The target is a putative pre-16S rRNA nuclease from Burkholderiaceae.

Target sequence: MSVAPEREATLLAFDYGEKRIGVAVGNSLTKSARPLVVVQNRNRDYRFAELGKLIGEWKPDALVVGLPMHPDGTPHAMTQQAKRFGNQLNGRFNLPVTWVDERYSSVEAEAGVRSGVARAELLDAEAACIILQQYFEESGLPR

Starting antibody Fv, numbered sequentially along each chain: VH: EVQLQQSGPELEKPGASVKISCKASGYRFLSFNINWVKQSNGKSLEWIGNIFPLLGTASYNQKFKGRATLTVDKSSSTAYMQLKSLTSEDSAVYYCARFGDDSDSFAYWGQGTTLTVSS VL: DIQMTQSPASLSASVGETVTITCRASKNIEKELAWYQQKQGKSPQLLVYNAKNLEEGVPSRFSGSGSGTQFSLKINSLQPEDFGSYYCQHDYAKPYTFGGGTKLEIK

Computed backbone of the complex, before any changes:
Amino acid sequence: MSVAPEREATLLAFDYGEKRIGVAVGNSLTKSARPLVVVQNRNRDYRFAELGKLIGEWKPDALVVGLPMHPDGTPHAMTQQAKRFGNQLNGRFNLPVTWVDERYSSVEAEAGVRSGVARAELLDAEAACIILQQYFEESGLPR
Amino acid sequence: EVQLQQSGPELEKPGASVKISCKASGYRFLSFNINWVKQSNGKSLEWIGNIFPLLGTASYNQKFKGRATLTVDKSSSTAYMQLKSLTSEDSAVYYCARFGDDSDSFAYWGQGTTLTVSS
Amino acid sequence: DIQMTQSPASLSASVGETVTITCRASKNIEKELAWYQQKQGKSPQLLVYNAKNLEEGVPSRFSGSGSGTQFSLKINSLQPEDFGSYYCQHDYAKPYTFGGGTKLEIK
Repeated sequence: MSVAPEREATLLAFDYGEKRIGVAVGNSLTKSARPLVVVQNRNRDYRFAELGKLIGEWKPDALVVGLPMHPDGTPHAMTQQAKRFGNQLNGRFNLPVTWVDERYSSVEAEAGVRSGVARAELLDAEAACIILQQYFEESGLPR
Repeated sequence: EVQLQQSGPELEKPGASVKISCKASGYRFLSFNINWVKQSNGKSLEWIGNIFPLLGTASYNQKFKGRATLTVDKSSSTAYMQLKSLTSEDSAVYYCARFGDDSDSFAYWGQGTTLTVSS
Repeated sequence: DIQMTQSPASLSASVGETVTITCRASKNIEKELAWYQQKQGKSPQLLVYNAKNLEEGVPSRFSGSGSGTQFSLKINSLQPEDFGSYYCQHDYAKPYTFGGGTKLEIK
């Protein structure tokens, strides 16, 4: 029998973009993640009103934000925006935020087959799911 | 119209506790943090912390952690700040404040509550 | 914690002059900076958010500028009602911190 697991937690993860924010939900005990929704990033009031509805519905214990970086580790144009977005989530909702470095995800491993249908809205939510899966993989690593 | 109405002046002795209220109206109380700010000597401004009413979660400036407690009463749309183990350095004006709709800046402020801690 | 260094601490100027107040952050805070005006005996009032955006109802003689670590509030054609104290504050990350204030006195 294993030691009693740590507290089960619900997480929301975000793929922040200038036009859209992809959202995924997951469970820290089962390390499961699934895409949830795409929120339009019209303006600060609109996006946080919509995110507030998700927070109220899911009552997550923690939040995860993807941190885009160039492969060589230099900041991407979106890096500062993703950092600011995570800080705004923490500031408005008082939930802990972890940023996940997107350089290490297995992005689009099956991308060559999935593109038979226009799914731009779903792609952002799928990206958030990958971010959350990466979070679970990194938090499970011994070093 | 967004309004934050604070409780009146307080006079306390060192070592006592005080609880200041901030009644909100004109907006969805559960949707916005209530922030608390201390102003010492009519000049220095310090953020004490905030509370998110929907979840009841509070964050504190480390300087006030352990002495300040932030709570809400959802049914009355009222936020509270309790400050314990008072000293003369706690004599100040205390404000509650809320972010603007389009900003994370304090667009709305209560009228302030003066606390005097006399030895 | 991000420190906000505001200068000058006090400033005297005549009606009609243009004045500038500066604020420096100890770390890059992007454009997450606000300016407040406080008249004696009153609560602070938001003038500028996101470094450059005027709050509704604020006269156009006020303008904010800057990003990163250096910020300014400019008041063109100073009016008698502009007398008071001014504070910068960052909202980049908790804890939020304020500058030390600038007391603007009309000569």

All structures and outcomes described here come from computational predictions, not from measurements of binding.

## Step 1: VH 52 and 54

Changing VH phenylalanine 52 to glycine and VH leucine 54 to asparagine is predicted to make binding far worse. Both lie in CDR-H2. The Phe52 ring rests against target Phe93 and Asn94, whereas glycine only grazes Asn94. Position 54 is peripheral before and after, so the missing ring is the likelier cause.

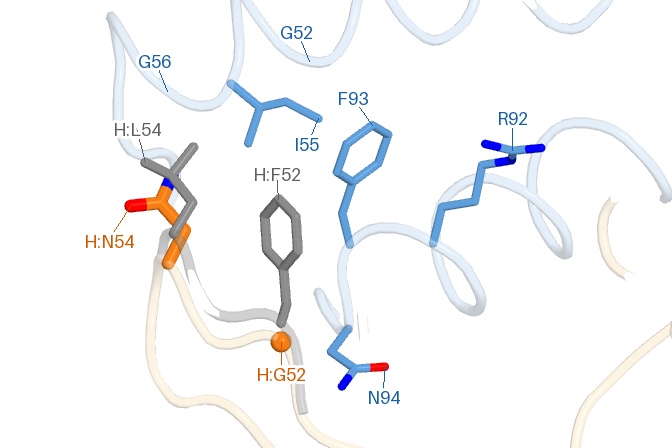
VH Phe52 to Gly and Leu54 to Asn near target Gly56, Phe93 and Asn94, with old side chains gray, new ones orange and target residues blue. Only one of the repeated predictions is pictured each time, with dashes for its possible hydrogen bonds; the description keeps to bonds found in a majority of the models.

## Step 2: VH 59 and 104, VL 32

With VH serine 59 to aspartate, VH aspartate 104 to glutamate and VL glutamate 32 to phenylalanine, computed binding is about unchanged. The longer VH Glu104, in CDR-H3, keeps the salt bridges to target Arg44 and Arg92 and also reaches Arg84 and Gln88. VL Phe32 still lies against Arg84 but cannot pair with its charge, while VH Asp59 moves closer to target Asn94. Gains and losses may cancel, and the starting design stays.

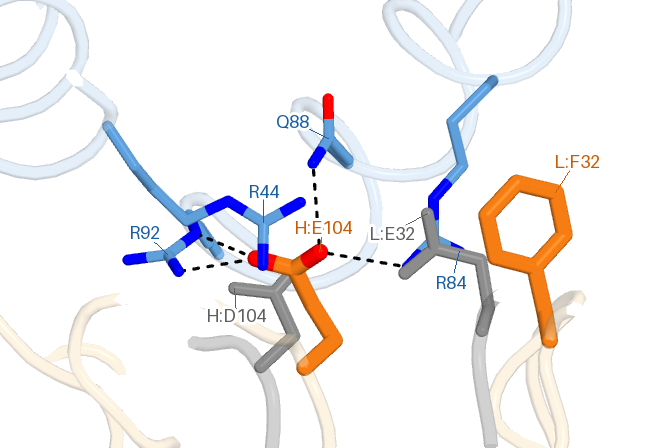
VH Asp104 to Glu and VL Glu32 to Phe, with target Arg44, Arg84, Gln88 and Arg92.

## Step 3: VL 92 and 96

Editing VL tyrosine 92 to lysine and VL tyrosine 96 to histidine gives a far poorer predicted binder. In CDR-L3, Tyr92 makes a backbone hydrogen bond to target Asn87, and Tyr96 brushes target Gly91. The variant cannot be placed reliably. Lysine could keep a backbone bond, so the tyrosines may matter by supporting the loop.

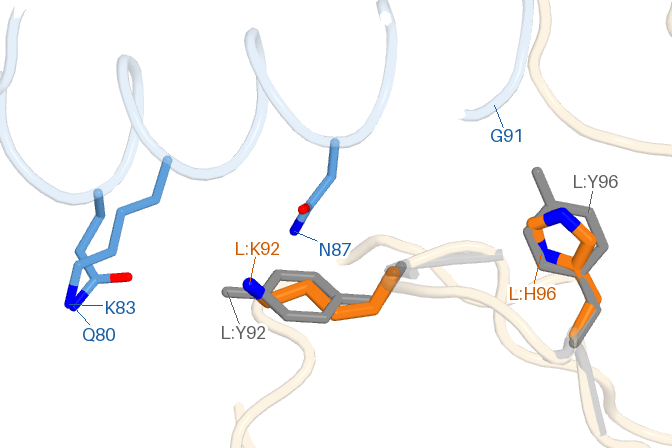
VL Tyr92 to Lys and Tyr96 to His, overlaid on the earlier pose near target Lys83, Asn87 and Gly91.

## Step 4: VH 50 and 54

After VH asparagine 50 to glutamine and VH leucine 54 to tyrosine, the design is much less likely to bind, by the model. The longer Gln50 trades a hydrogen bond with target Asn94 for one to the Gly91 backbone, and Tyr54 bonds to the target's Gly56 backbone. Elsewhere, VH Phe99 loses its packing on target Arg92, and VL Lys94 its packing on Gly91. The larger side chains may shift the fit.

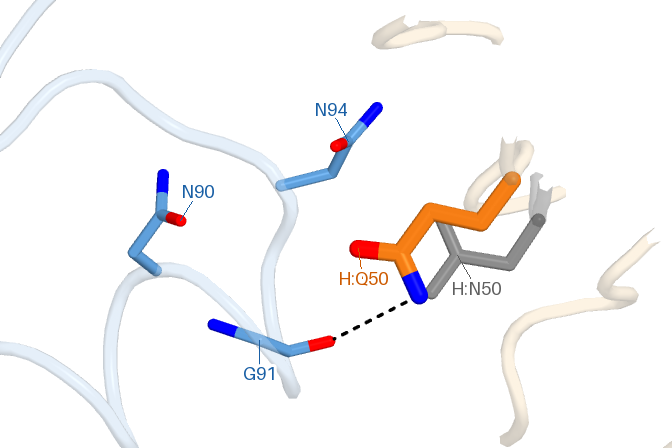
VH Asn50 to Gln beside target Asn90, Gly91 and Asn94.

## Step 5: VH 52 and 102, VL 96

Computed binding drops sharply with VH phenylalanine 52 to histidine, VH aspartate 102 to tyrosine and VL tyrosine 96 to histidine. Tyr102 removes an acid near target Asp45, but His52 puts a smaller, polar ring where phenylalanine met target Phe93. No dependable pose emerges to separate the effects, although VL His96 is shared with step 3.

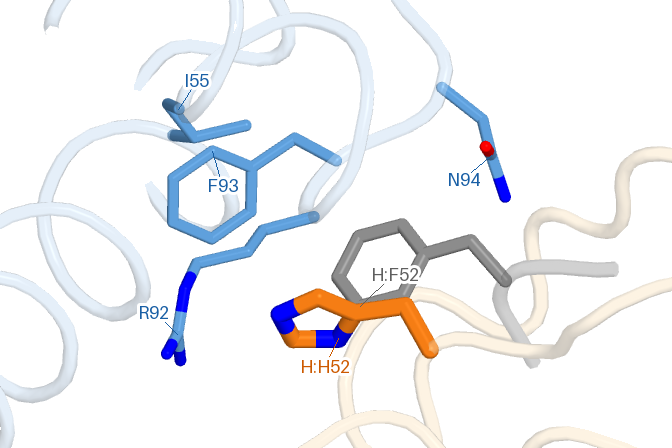
VH Phe52 to His near target Ile55, Arg92, Phe93 and Asn94.

## Step 6: VH 102, VL 30

The pairing of VH aspartate 102 to lysine with VL glutamate 30 to leucine is predicted to bind better. Asp102 sits near the like charge of target Asp45, whereas Lys102 removes that repulsion and forms a backbone hydrogen bond to target Arg44. In CDR-L1, Leu30 extends the packing on target Gln80 to Arg84. Either edit could be responsible, and both enter the best design so far.

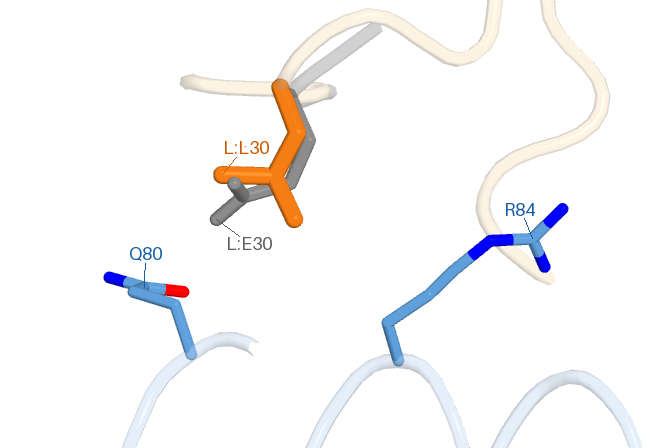
VL Glu30 to Leu with target Gln80 and Arg84.

## Step 7: VH 57, VL 93 and 94

Together, VH threonine 57 to methionine, VL alanine 93 to histidine and VL lysine 94 to threonine leave a much poorer predicted binder. VH Thr57 hydrogen-bonds with target Phe93 and Asn94, and VL Ala93 fits against target Asn87. VL Lys94 lies along target Asn90 and Gly91, bonding to the Asn90 backbone and to Asn94. Threonine probably lacks that reach, but the variant's placement is too uncertain to tell.

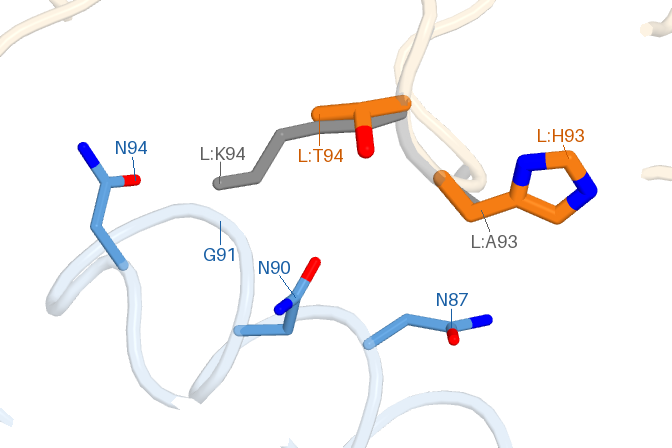
VL Lys94 to Thr and Ala93 to His, overlaid on the earlier pose with target Asn87, Asn90, Gly91 and Asn94.

## Step 8: VH 52 and 103

Taking VH phenylalanine 52 to leucine and VH serine 103 to lysine lowers computed binding. Leu52 keeps contact with target Phe93 but not Asn94, while VH Leu55 comes away from target Ile55 and VH Phe99 from Arg92. Lys103 only skims target Arg92, a like charge. Leucine may be an incomplete substitute for a flat ring.

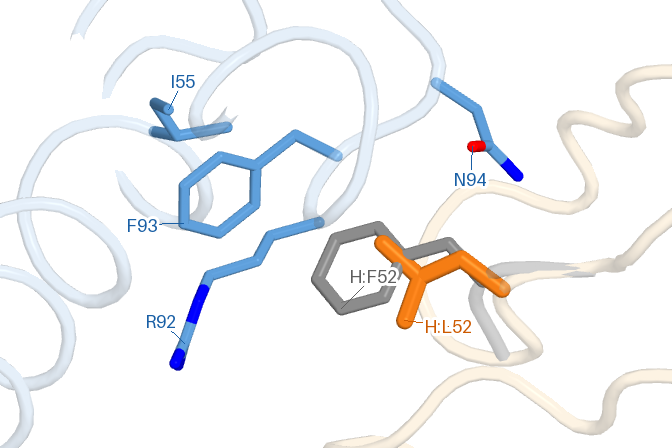
VH Phe52 to Leu among target Ile55, Arg92, Phe93 and Asn94.

## Step 9: VH 52, VL 91

With VH phenylalanine 52 to tyrosine and VL aspartate 91 to leucine, the design is predicted to bind worse. Tyr52 preserves the packing on target Phe93 and Asn94, though VH Leu55 loses target Ile55 and VH Thr57 shifts a hydrogen bond from the Phe93 backbone to that of Asn94. VL 91 makes no lasting target contact in either form, so the contacts do not clearly explain the loss.

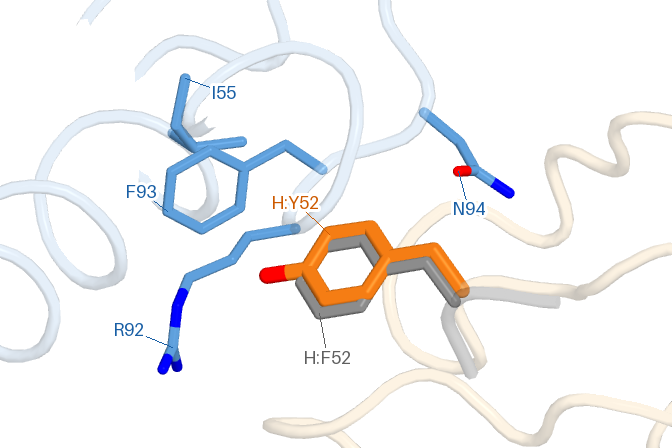
VH Phe52 to Tyr with target Ile55, Arg92, Phe93 and Asn94.

## Step 10: VH 103 and 104

Changing VH serine 103 to leucine and VH aspartate 104 to glycine makes binding far less likely, by the model. Ser103 is marginal to the interface, but Asp104 forms salt bridges with target Arg44 and Arg92. The variant has no reliable pose, plausibly because glycine leaves these arginines without that acidic partner.

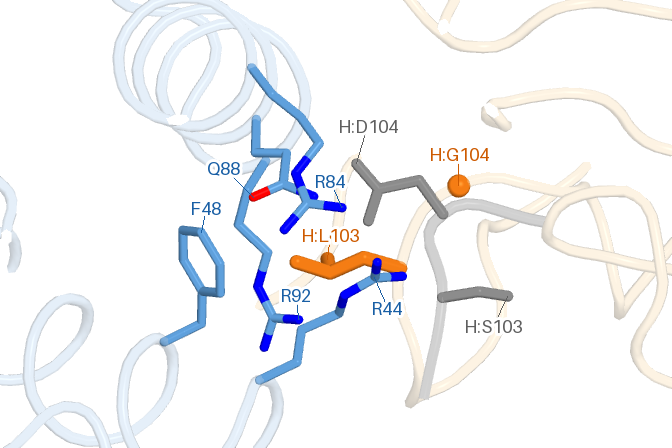
VH Ser103 to Leu and Asp104 to Gly near target Arg44, Arg84 and Arg92.

## Step 11: VH 100 and 102

Computed binding holds roughly steady with VH glycine 100 to glutamate and VH lysine 102 to glutamine. Position 100 still only brushes target Arg92, and Gln102 retains the backbone bond to target Arg44. A positive charge at VH 102 therefore seems dispensable. Neither edit is carried forward.

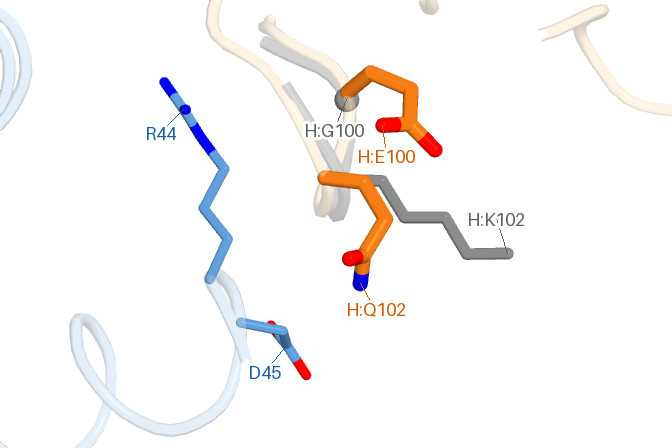
VH Lys102 to Gln and Gly100 to Glu beside target Arg44 and Asp45.

## Step 12: VH 33, 57 and 103

A far poorer predicted binder results from VH asparagine 33 to glutamate, VH threonine 57 to asparagine and VH serine 103 to tryptophan. Asn33, in CDR-H1, bonds to the target's Gly91 backbone and lies against Arg92. Glutamate cannot donate a hydrogen bond to a backbone carbonyl, Asn57 alters a contact with target Phe93 and Asn94, and Trp103 adds considerable bulk. Without a trustworthy pose, any of these could be the cause.

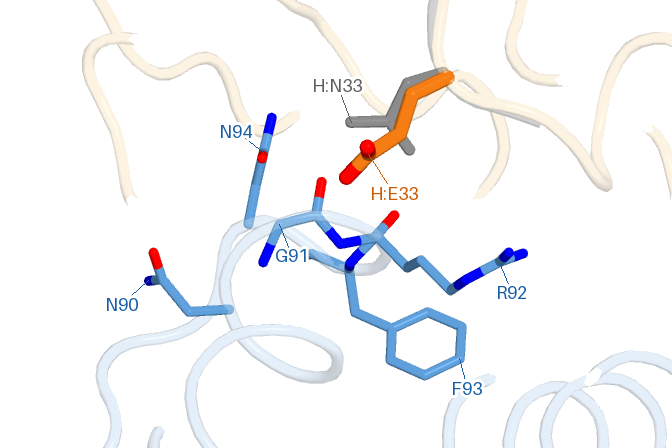
VH Asn33 to Glu, overlaid on the earlier pose near target Gly91, Arg92 and Asn94.

## Step 13: VH 52, 57 and 101

Combining VH phenylalanine 52 to tyrosine, VH threonine 57 to lysine and VH aspartate 101 to lysine raises computed binding. Tyr52 stays on target Phe93. Lys57 gives up the bond to the Phe93 backbone, but keeps its own backbone bond to target Asn94 and lies along Asn94 and Leu95. Lys101 replaces repulsion from target Asp45 with packing against it. These changes apparently outweigh the loss of bonds from VH Lys102 and VL Glu32 to target Arg44. All three join the best design so far, which suggests that tyrosine is at least tolerated at VH 52.

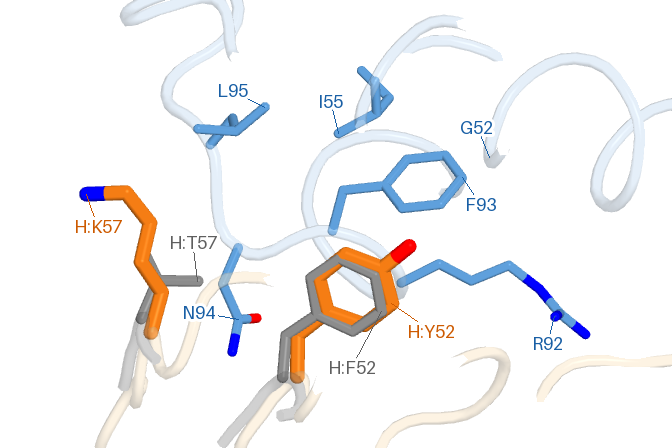
VH Phe52 to Tyr and Thr57 to Lys with target Phe93, Asn94 and Leu95.

## Step 14: VH 104, VL 91

The variant with VH aspartate 104 to serine and VL aspartate 91 to asparagine is predicted to bind worse. Ser104 hydrogen-bonds to target Arg44 but cannot replace the salt bridges to Arg44 and Arg92, and VH Phe99 slips off Arg92. VL 91 again has no stable target contact. Read with steps 2 and 10, this suggests that VH 104 needs an acid.

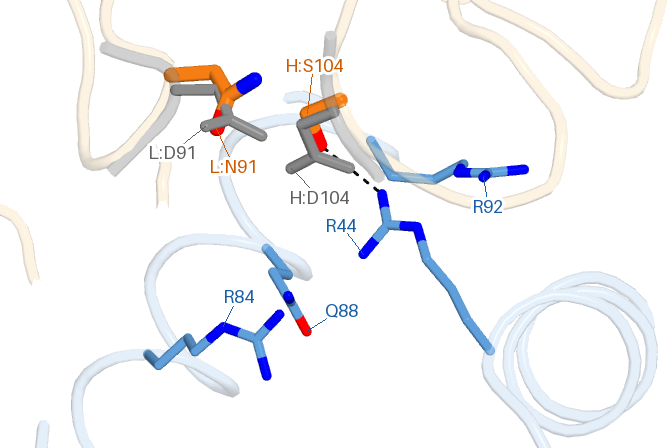
VH Asp104 to Ser and VL Asp91 to Asn, with target Arg44, Arg84, Gln88 and Arg92.

## Step 15: VH 52, VL 91 and 93

Computed binding falls steeply after VH tyrosine 52 to methionine, VL aspartate 91 to arginine and VL alanine 93 to valine. VH Met52 still meets target Phe93, and VL Val93 still meets Asn87, but VH Leu55 leaves target Ile55 and Leu95 for Lys59. The ring at VH 52 may help seat its neighbor. VL Arg91 makes no persistent contact, so any effect it has is probably indirect.

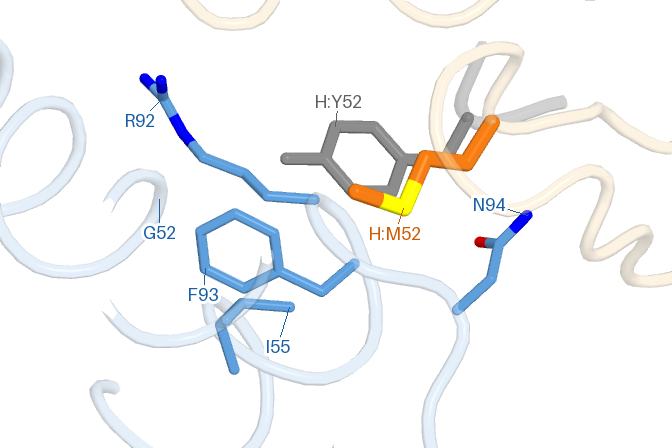
VH Tyr52 to Met near target Ile55, Arg92, Phe93 and Asn94.

## Step 16: VH 31 and 99

With VH serine 31 to arginine and VH phenylalanine 99 to isoleucine, the design is more likely to bind, by the model. Ser31 has no regular target contact, whereas the long, basic Arg31 reaches from CDR-H1 to form a salt bridge with target Asp45. Ile99 keeps the packing on target Arg92, and VL Glu32 regains its salt bridge to target Arg44. The new charge pair is a plausible cause, though it is not tested alone. Both edits are kept.

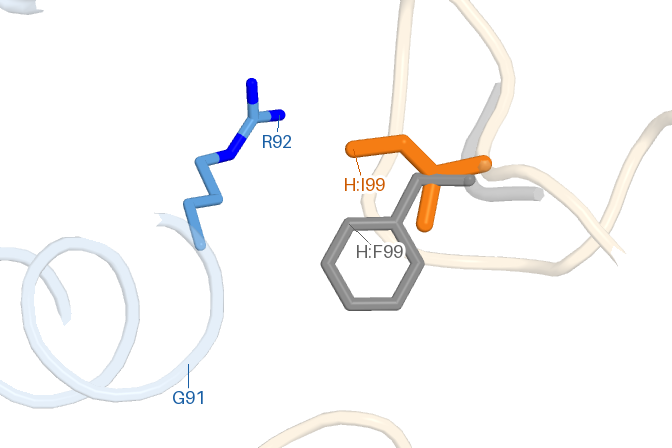
VH Phe99 to Ile beside target Gly91 and Arg92.

## What the predictions favor

The best design overall carries the edits of steps 6, 13 and 16. It has a confidently modelled interface and is predicted to bind far better than the starting design.

Final sequence: VH: EVQLQQSGPELEKPGASVKISCKASGYRFLRFNINWVKQSNGKSLEWIGNIYPLLGKASYNQKFKGRATLTVDKSSSTAYMQLKSLTSEDSAVYYCARIGKKSDSFAYWGQGTTLTVSS VL: DIQMTQSPASLSASVGETVTITCRASKNILKELAWYQQKQGKSPQLLVYNAKNLEEGVPSRFSGSGSGTQFSLKINSLQPEDFGSYYCQHDYAKPYTFGGGTKLEIK

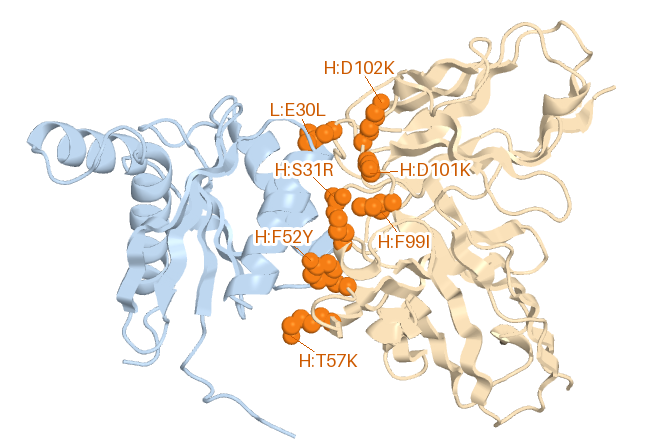
The final complex, with the target pale blue, the binder pale orange and side chains that differ from the start as orange spheres.

The predictions favor matching the target's local charges. Its Arg44, Arg84 and Arg92 are served by an acid at VH 104 and by VL Glu32, although the latter can be replaced when VH 104 is glutamate. Near target Asp45, the better designs carry basic residues at VH 31 and 101 and lysine or glutamine at VH 102.

The target's stretch from Asn90 to Asn94 appears to want hydrogen bonds from VH Asn33, VH Asn50, VL Lys94 and the VH 57 backbone. Packing comes from phenylalanine or tyrosine at VH 52 on target Phe93, VH Leu55 on Ile55 and Leu95, a hydrophobic VH 99 on Arg92, and VL Leu30 on Gln80 and Arg84.

The predictions argue against acids at VH 101 and 102, neutralizing VH 104, and anything but phenylalanine or tyrosine at VH 52. Enlarging VH Ser103 or replacing VL Asp91, Tyr92, Ala93 or Tyr96 also accompanies lower computed binding each time, though always alongside other edits.